Scientist: The target is the sporulation protein YqfC: MFVMDELIFDFSVNLPRVLVGGKTGVLDHVKQLLIVTDNNIVAKCGSGYISLSGSDLSIRQLSDERVVVSGEIKTIELFQRER

The starting design is an 83-residue minibinder: ERFRFRVDREAAIRQLLALARERGLADVVRAADDDNTFLSIRAERDPDDPGRFHVTLDLFVRDGDRIRLLASIALDLDADDLQ

Here is the predicted structure of the unmutated complex.
């Protein structure tokens, strides 16, 4: 059981949001997984993108618009591209 | 890309813990560790200025059945300045 699953999220809008604790990351509003490797996960979230970088990364749970990642998460990037 | 914001997880947590200490939460910070702290990162467009973004970094700690906000950093960013 992940402690992260018990956190209160505010999902009132379609904006990129990342929650990271221990060896767990939670991405909300995920529309598409673009890159999934053991050191980099990139997802389209709402109107933007989130990139997680680290080591031993894997998808633990994939549900409607939410992705749970396990592993060592060291760097988080939030970005938007034109279009 | 019109917007990119990069977070080094350990550095962000260190800065947020330092802010929590300055606000008189030293006892809570002393009890914080990887298993009970969570970093939340979100970005949202300024409702009055579509070229500006607000990035919020929140550090939470789990204290028993409660989630407590230790510190928050809010950034007001111009999309053109982040390329």
């Amino acid at each position: 059981m992940f402690v992260m699953d018990e956190l209160i999220f505010d999902f009132s809008v379609n904006l990129p949001r990342v929650l990271v604790g221990g060896k767990t990351g939670v991405l909300d509003h995920v529309k598409q997984l673009l890159i999934v490797t053991d050191n980099n996960i990139v997802a389209k979230c709402g109107s933007g993108y989130i990139s997680l970088s680290g080591s031993d990364l894997s998808i633990r749970q994939l549900s409607d618009e939410r992705v749970v990642v396990s592993g060592e998460i060291k760097t988080i990037e939030l970005f938007q591209r034109e279009r | 890309e019109r917007f990119r914001f990069r977070v080094d997880r350990e550095a962000a947590i260190r800065q947020l813990l330092a802010l929590a200490r300055e606000r008189g939460l030293a006892d809570v910070v002393r009890a914080a560790d990887d298993d009970n702290t969570f970093l939340s990162i979100r970005a949202e467009r300024d409702p009055d200025d579509p070229g500006r973004f607000h990035v919020t970094l929140d550090l939470f700690v789990r204290d028993g059945d409660r989630i407590r906000l230790l510190a928050s950093i809010a950034l007001d960013l111009d999309a053109d300045d982040l390329q």

Where does it sit?

Colleague: Along exposed strand edges. The binder's first strand pairs with target residues I76 to Q80, and its second runs beside target P16 to V20. These structures and outcomes all come from computation, and none is measured.

Scientist: The first candidate changes Q to A at position 15 and A to F at position 43. Q15 has no steady contact, while A43 makes a backbone hydrogen bond with target P16. What happens?

Colleague: The predicted effect is positive, and this becomes the parent sequence. F43 lies against target L78, F79 and Q80 and hydrogen bonds to Q80's backbone, while A15 stays off the interface. The ring probably adds hydrophobic burial, though neither mutation is tested alone.

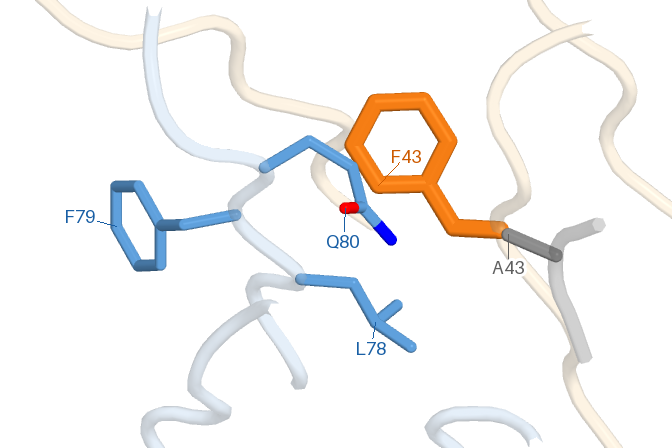
A to F at position 43 beside target L78, F79 and Q80, with the old side chain gray, the new orange and the target blue. Dashes in these pictures mark polar contacts in a single prediction; the text counts only contacts that most of the models share.

Scientist: What about T to I at position 37 with I to V at position 41? T37 grazes target V20 to G22; I41 pairs with V18 and contacts I76 and L78.

Colleague: Predicted binding is reduced. I37 remains peripheral, and V41 keeps the pairing and L78 but loses I76. The shorter side chain may underfill that hydrophobic patch, although either mutation could contribute.

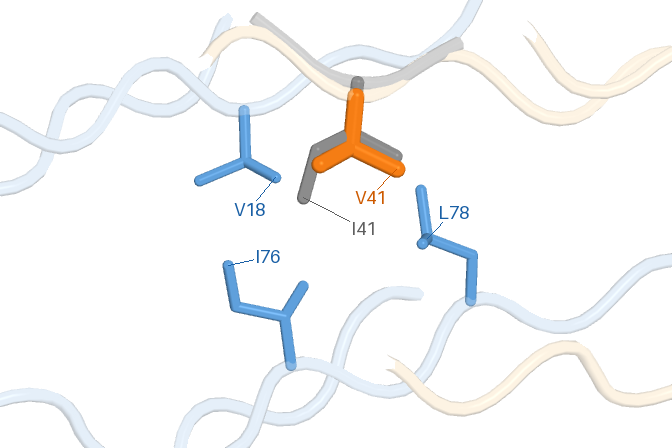
I to V at position 41, with target V18, I76 and L78.

Scientist: And S to R at position 40? The serine only brushes target R17 to L19.

Colleague: That candidate is predicted to bind more weakly. R40 reaches target L19 and hydrogen bonds to L7's backbone, but binder contacts with G22 and E82 are lost. Positive charge near target R17 may be unfavorable.

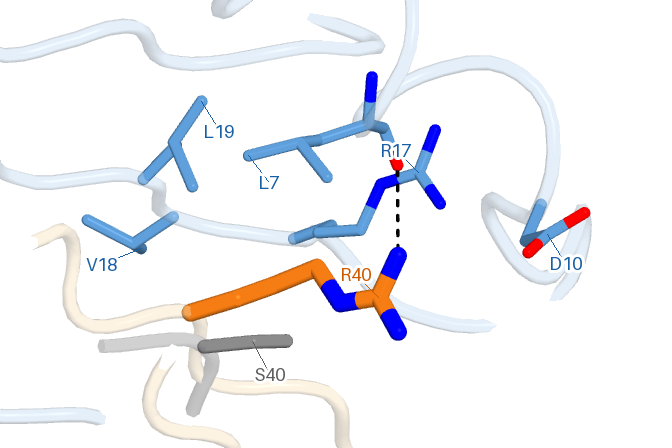
S to R at position 40, with target L7, R17 and L19.

Scientist: Binder R42 sits near the like charge of target R17. What does R to E at position 42 do?

Colleague: Predicted binding is essentially unchanged. E42 rests against R17 without forming a salt bridge, so charge here seems to matter little.

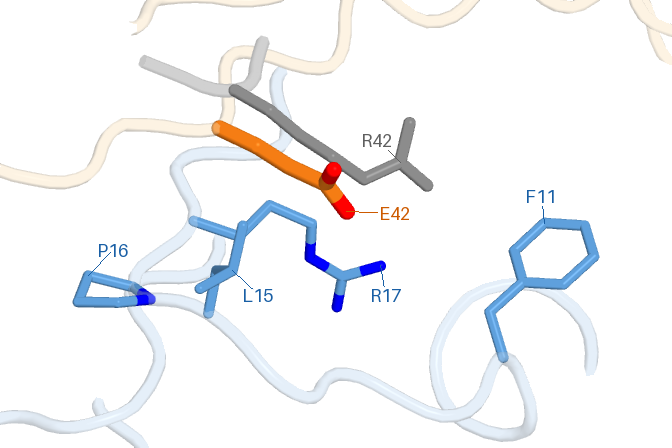
R to E at position 42, near target P16 and R17.

Scientist: Next come R to Q at position 9 and L to Y at position 39. R9 contacts target V20 and hydrogen bonds to the backbones of I73 and K74. L39 both pairs with V20 and leans against it.

Colleague: The predicted effect is strongly negative. No reliable bound arrangement emerges, so new contacts cannot be read. Glutamine may lack arginine's reach, or tyrosine may crowd V20.

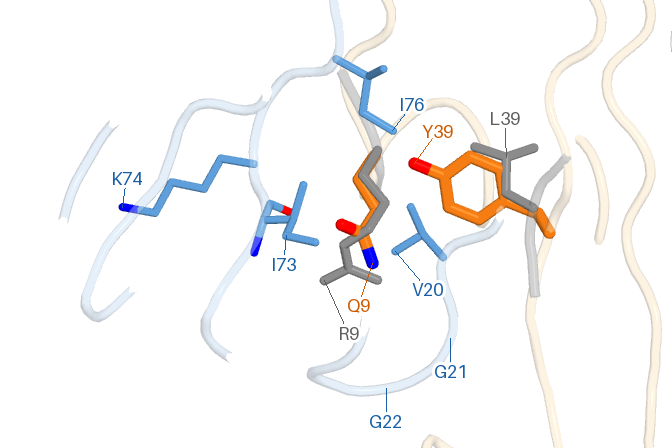
R to Q at position 9 and L to Y at position 39, with target V20, I73 and K74.

Scientist: Suppose that arginine, with its bonds to target I73 and K74, changes alone: R to M at position 9.

Colleague: Predicted binding is sharply reduced. M9 contacts target V20, K74 and I76 and keeps the backbone bond to K74, but cannot donate a side-chain hydrogen bond to I73. Hydrophobic contact apparently does not replace that polar anchor.

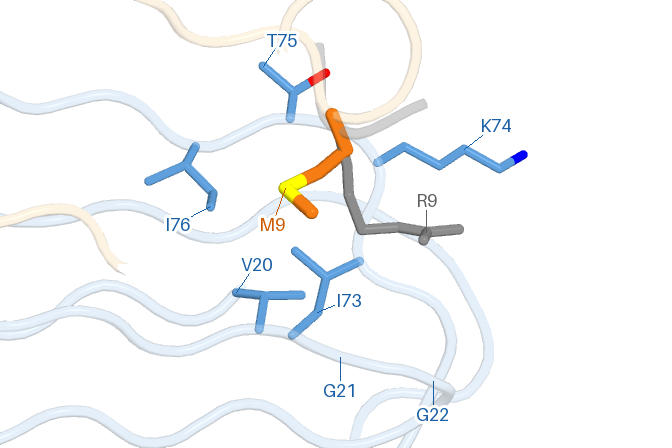
R to M at position 9, with target V20, I73, K74 and I76.

Scientist: How about F to M at position 60, whose ring touches target F11?

Colleague: This one is predicted to bind more weakly. M60 has no steady target contact. Losing the aromatic contact may matter, as may altered packing within the binder.

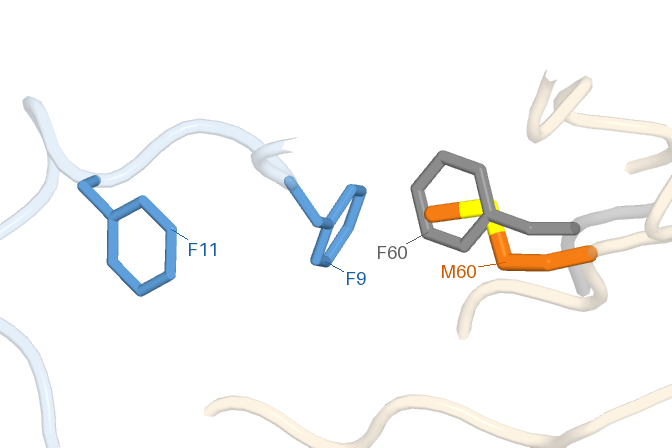
F to M at position 60, near target F9 and F11.

Scientist: Take S to F at position 40 with R to Y at position 45. S40 skims target R17 to L19, and R45 hydrogen bonds to target R81's backbone.

Colleague: The predicted effect is about neutral, so the parent sequence stays. F40 spreads across target L7, F11 and R17 to L19, while Y45 loses the hydrogen bond and hardly reaches the target. A gain and a loss may cancel.

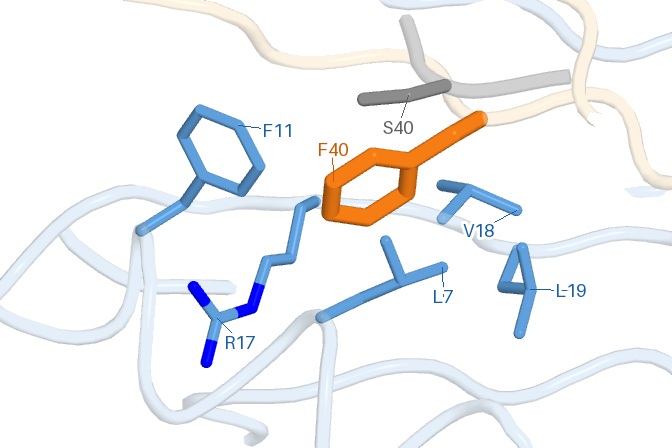
S to F at position 40, with target L7, F11 and R17 to L19.

Scientist: And R to K at position 4 with F to M at position 5? R4 forms a salt bridge with target E77 and touches F79; F5 pairs with L78.

Colleague: Predicted binding is reduced. K4 and M5 preserve those interactions, so their own contacts do not explain it. Binder V7 and L39 lose packing against target I76 and V20, perhaps through a small shift.

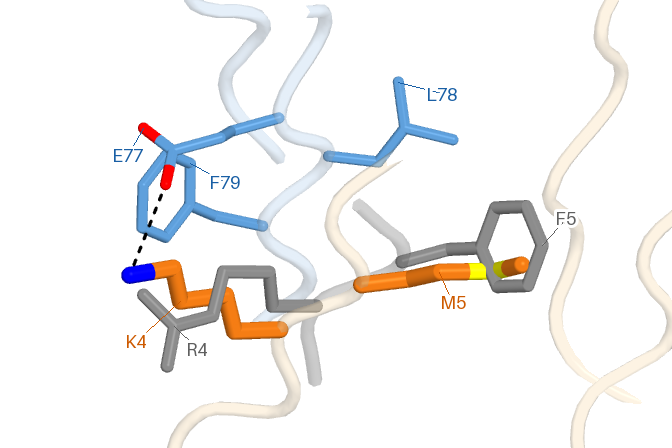
R to K at position 4 and F to M at position 5, along target E77 to F79.

Scientist: Consider F to D at position 38 with F to L at position 43. F38 covers target M4, L7, L19 and G21, while F43 covers L78 to Q80.

Colleague: The predicted effect is negative. D38 retains only G21, and L43 trades the ring's contacts for a backbone bond with target P16. Both mutations uncover hydrophobic surface, so either could be responsible.

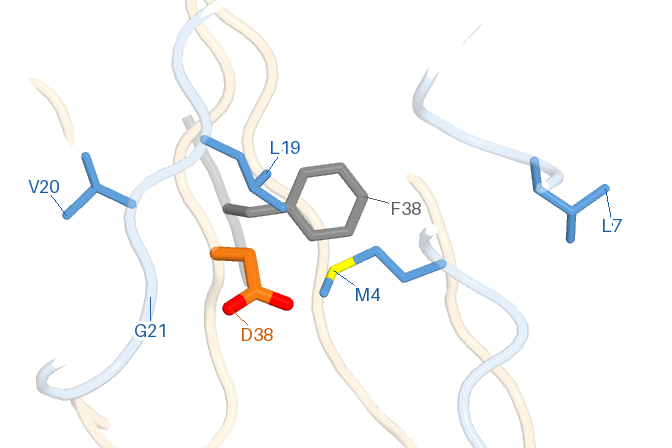
F to D at position 38, with target M4, L7, L19 and G21.

Scientist: What of D to A at position 34? This loop residue touches target G22 and shares a backbone hydrogen bond with it.

Colleague: Predicted binding stays about level. A34 keeps the bond, suggesting the aspartate side chain adds little. The mutation is not carried forward.

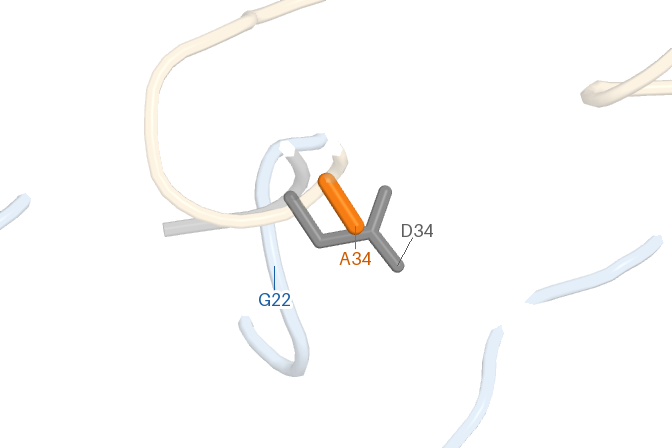
D to A at position 34, beside target G22.

Scientist: And L to V at position 39, where leucine meets target V20 through both backbone and side chain?

Colleague: The candidate is predicted to bind more weakly. V39 keeps the backbone bond but loses the packing. Valine suits strands, yet seems too short here.

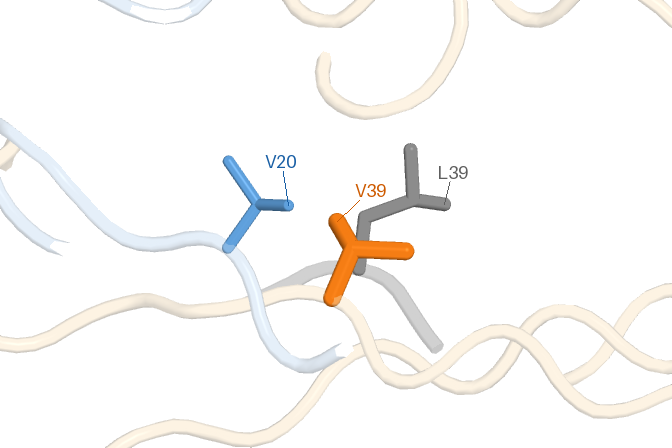
L to V at position 39, beside target V20.

Scientist: What follows from R to Y at position 2? The arginine lies against target Y49 and F79.

Colleague: Predicted binding is improved, making this the new parent sequence. Y2 keeps those neighbors and adds target Q80 and R81. Its ring probably suits the aromatic surface, and it removes a positive charge near R81.

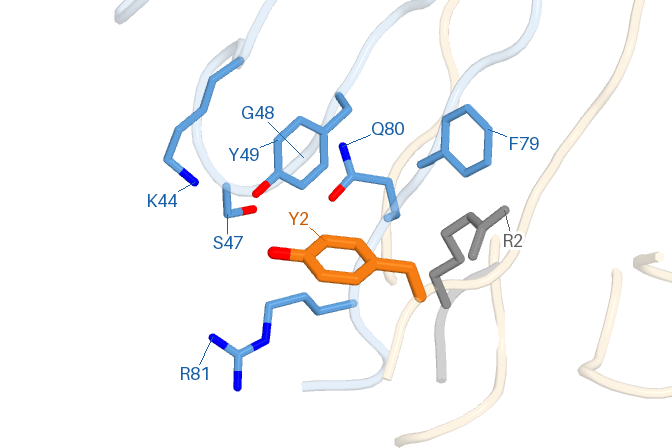
R to Y at position 2, with target Y49, F79, Q80 and R81.

Scientist: In this parent sequence, binder R42 touches target P16. How does R to E at position 42 fare now?

Colleague: Again the predicted effect is negligible, and R42 stays. E42 only skirts target P16 and R17, consistent with a side chain that contributes little.

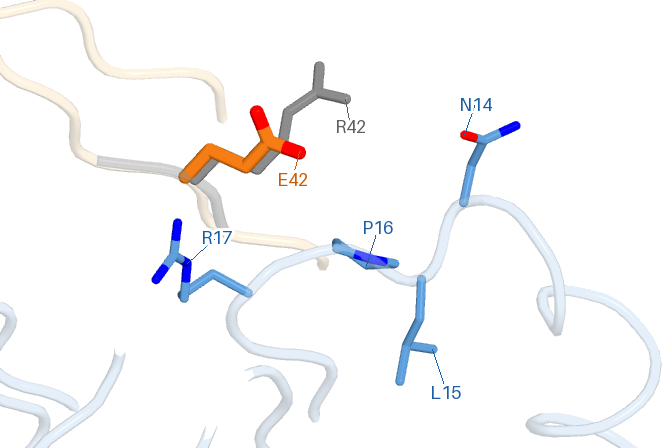
R to E at position 42, near target N14 to R17.

Scientist: And S to R at position 40 in this background, where serine lightly touches target V18 and L19?

Colleague: Predicted binding is reduced. R40 reaches target P16 and L19, but binder V7, D34 and L39 lose packing. Since phenylalanine appeared tolerated alongside another mutation, charge is a likelier problem than bulk alone.

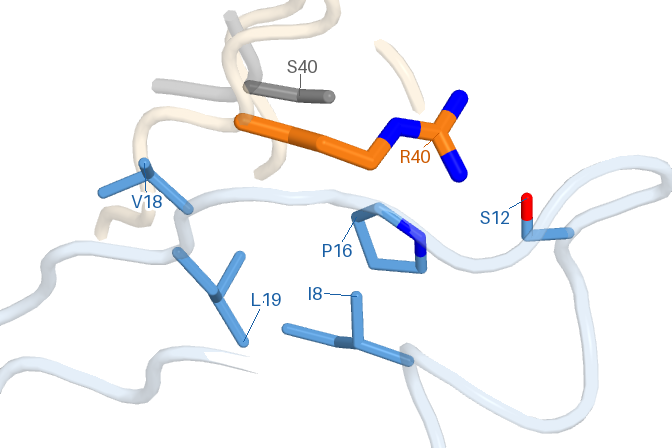
S to R at position 40, with target P16, V18 and L19.

Scientist: What about R to D at position 9? The arginine still contacts target V20, I73 and K74.

Colleague: It is predicted to bind far more weakly, with no dependable placement on the target. Aspartate is short and cannot donate the hydrogen bond to I73, fitting the inference that this site needs a long donor.

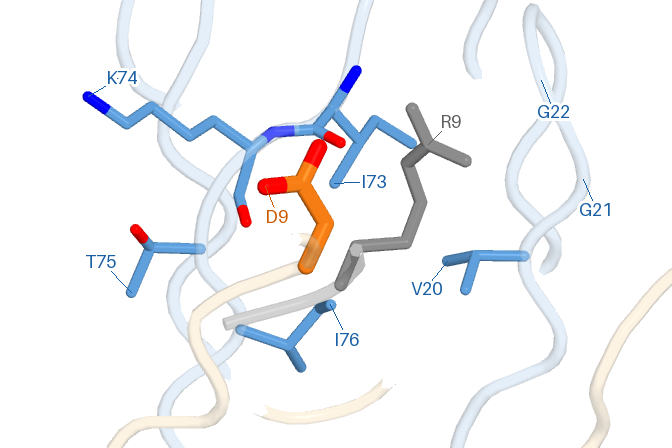
R to D at position 9, overlaid on the earlier design's pose, with target V20, I73 and K74.

Scientist: Now Y to E at position 2 with F to I at position 43. Y2 covers target Y49 and F79 to R81, and F43 covers L78 to Q80.

Colleague: The predicted effect is very negative. E2 merely grazes target Q80 and E82, and I43 keeps only L78. Removing both rings probably strips much of the packing around F79, though their shares cannot be separated.

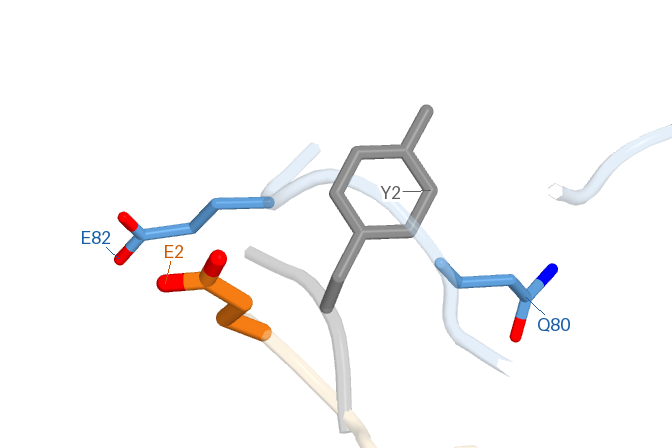
Y to E at position 2, with the old binder overlaid on the new pose, near target Q80 and E82.

Scientist: Which design is best overall?

Colleague: The one carrying R to Y at position 2, Q to A at position 15 and A to F at position 43. It is predicted to bind much more tightly than the start, with a confidently modelled interface: EYFRFRVDREAAIRALLALARERGLADVVRAADDDNTFLSIRFERDPDDPGRFHVTLDLFVRDGDRIRLLASIALDLDADDLQ

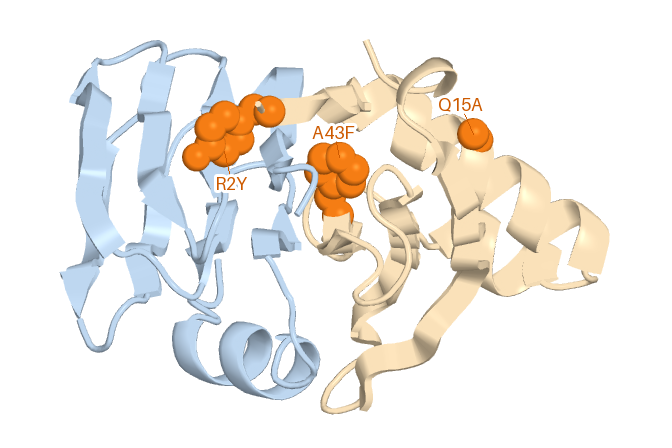
The final complex, with the target pale blue, the binder pale orange and side chains that differ from the start as orange spheres.

Scientist: So what does this target want from a binder?

Colleague: The predictions favor backbone pairing on both edges, through binder positions 3, 5 and 7 on one and 39 and 41 on the other. They favor arginine at 9, bonded to target I73's backbone, and tyrosine at 2 on the surface around target F79. Leucine at 39 and phenylalanine at 60 are preferred to the replacements tried.

Evidence from paired mutations also supports phenylalanine at 38 and 43, isoleucine at 41, and keeping R4 and F5. Binder positions 34 and 42 look tolerant. The predictions argue against replacing R9, putting arginine at 40, or shortening the hydrophobic side chains facing target V20, I76 and L78.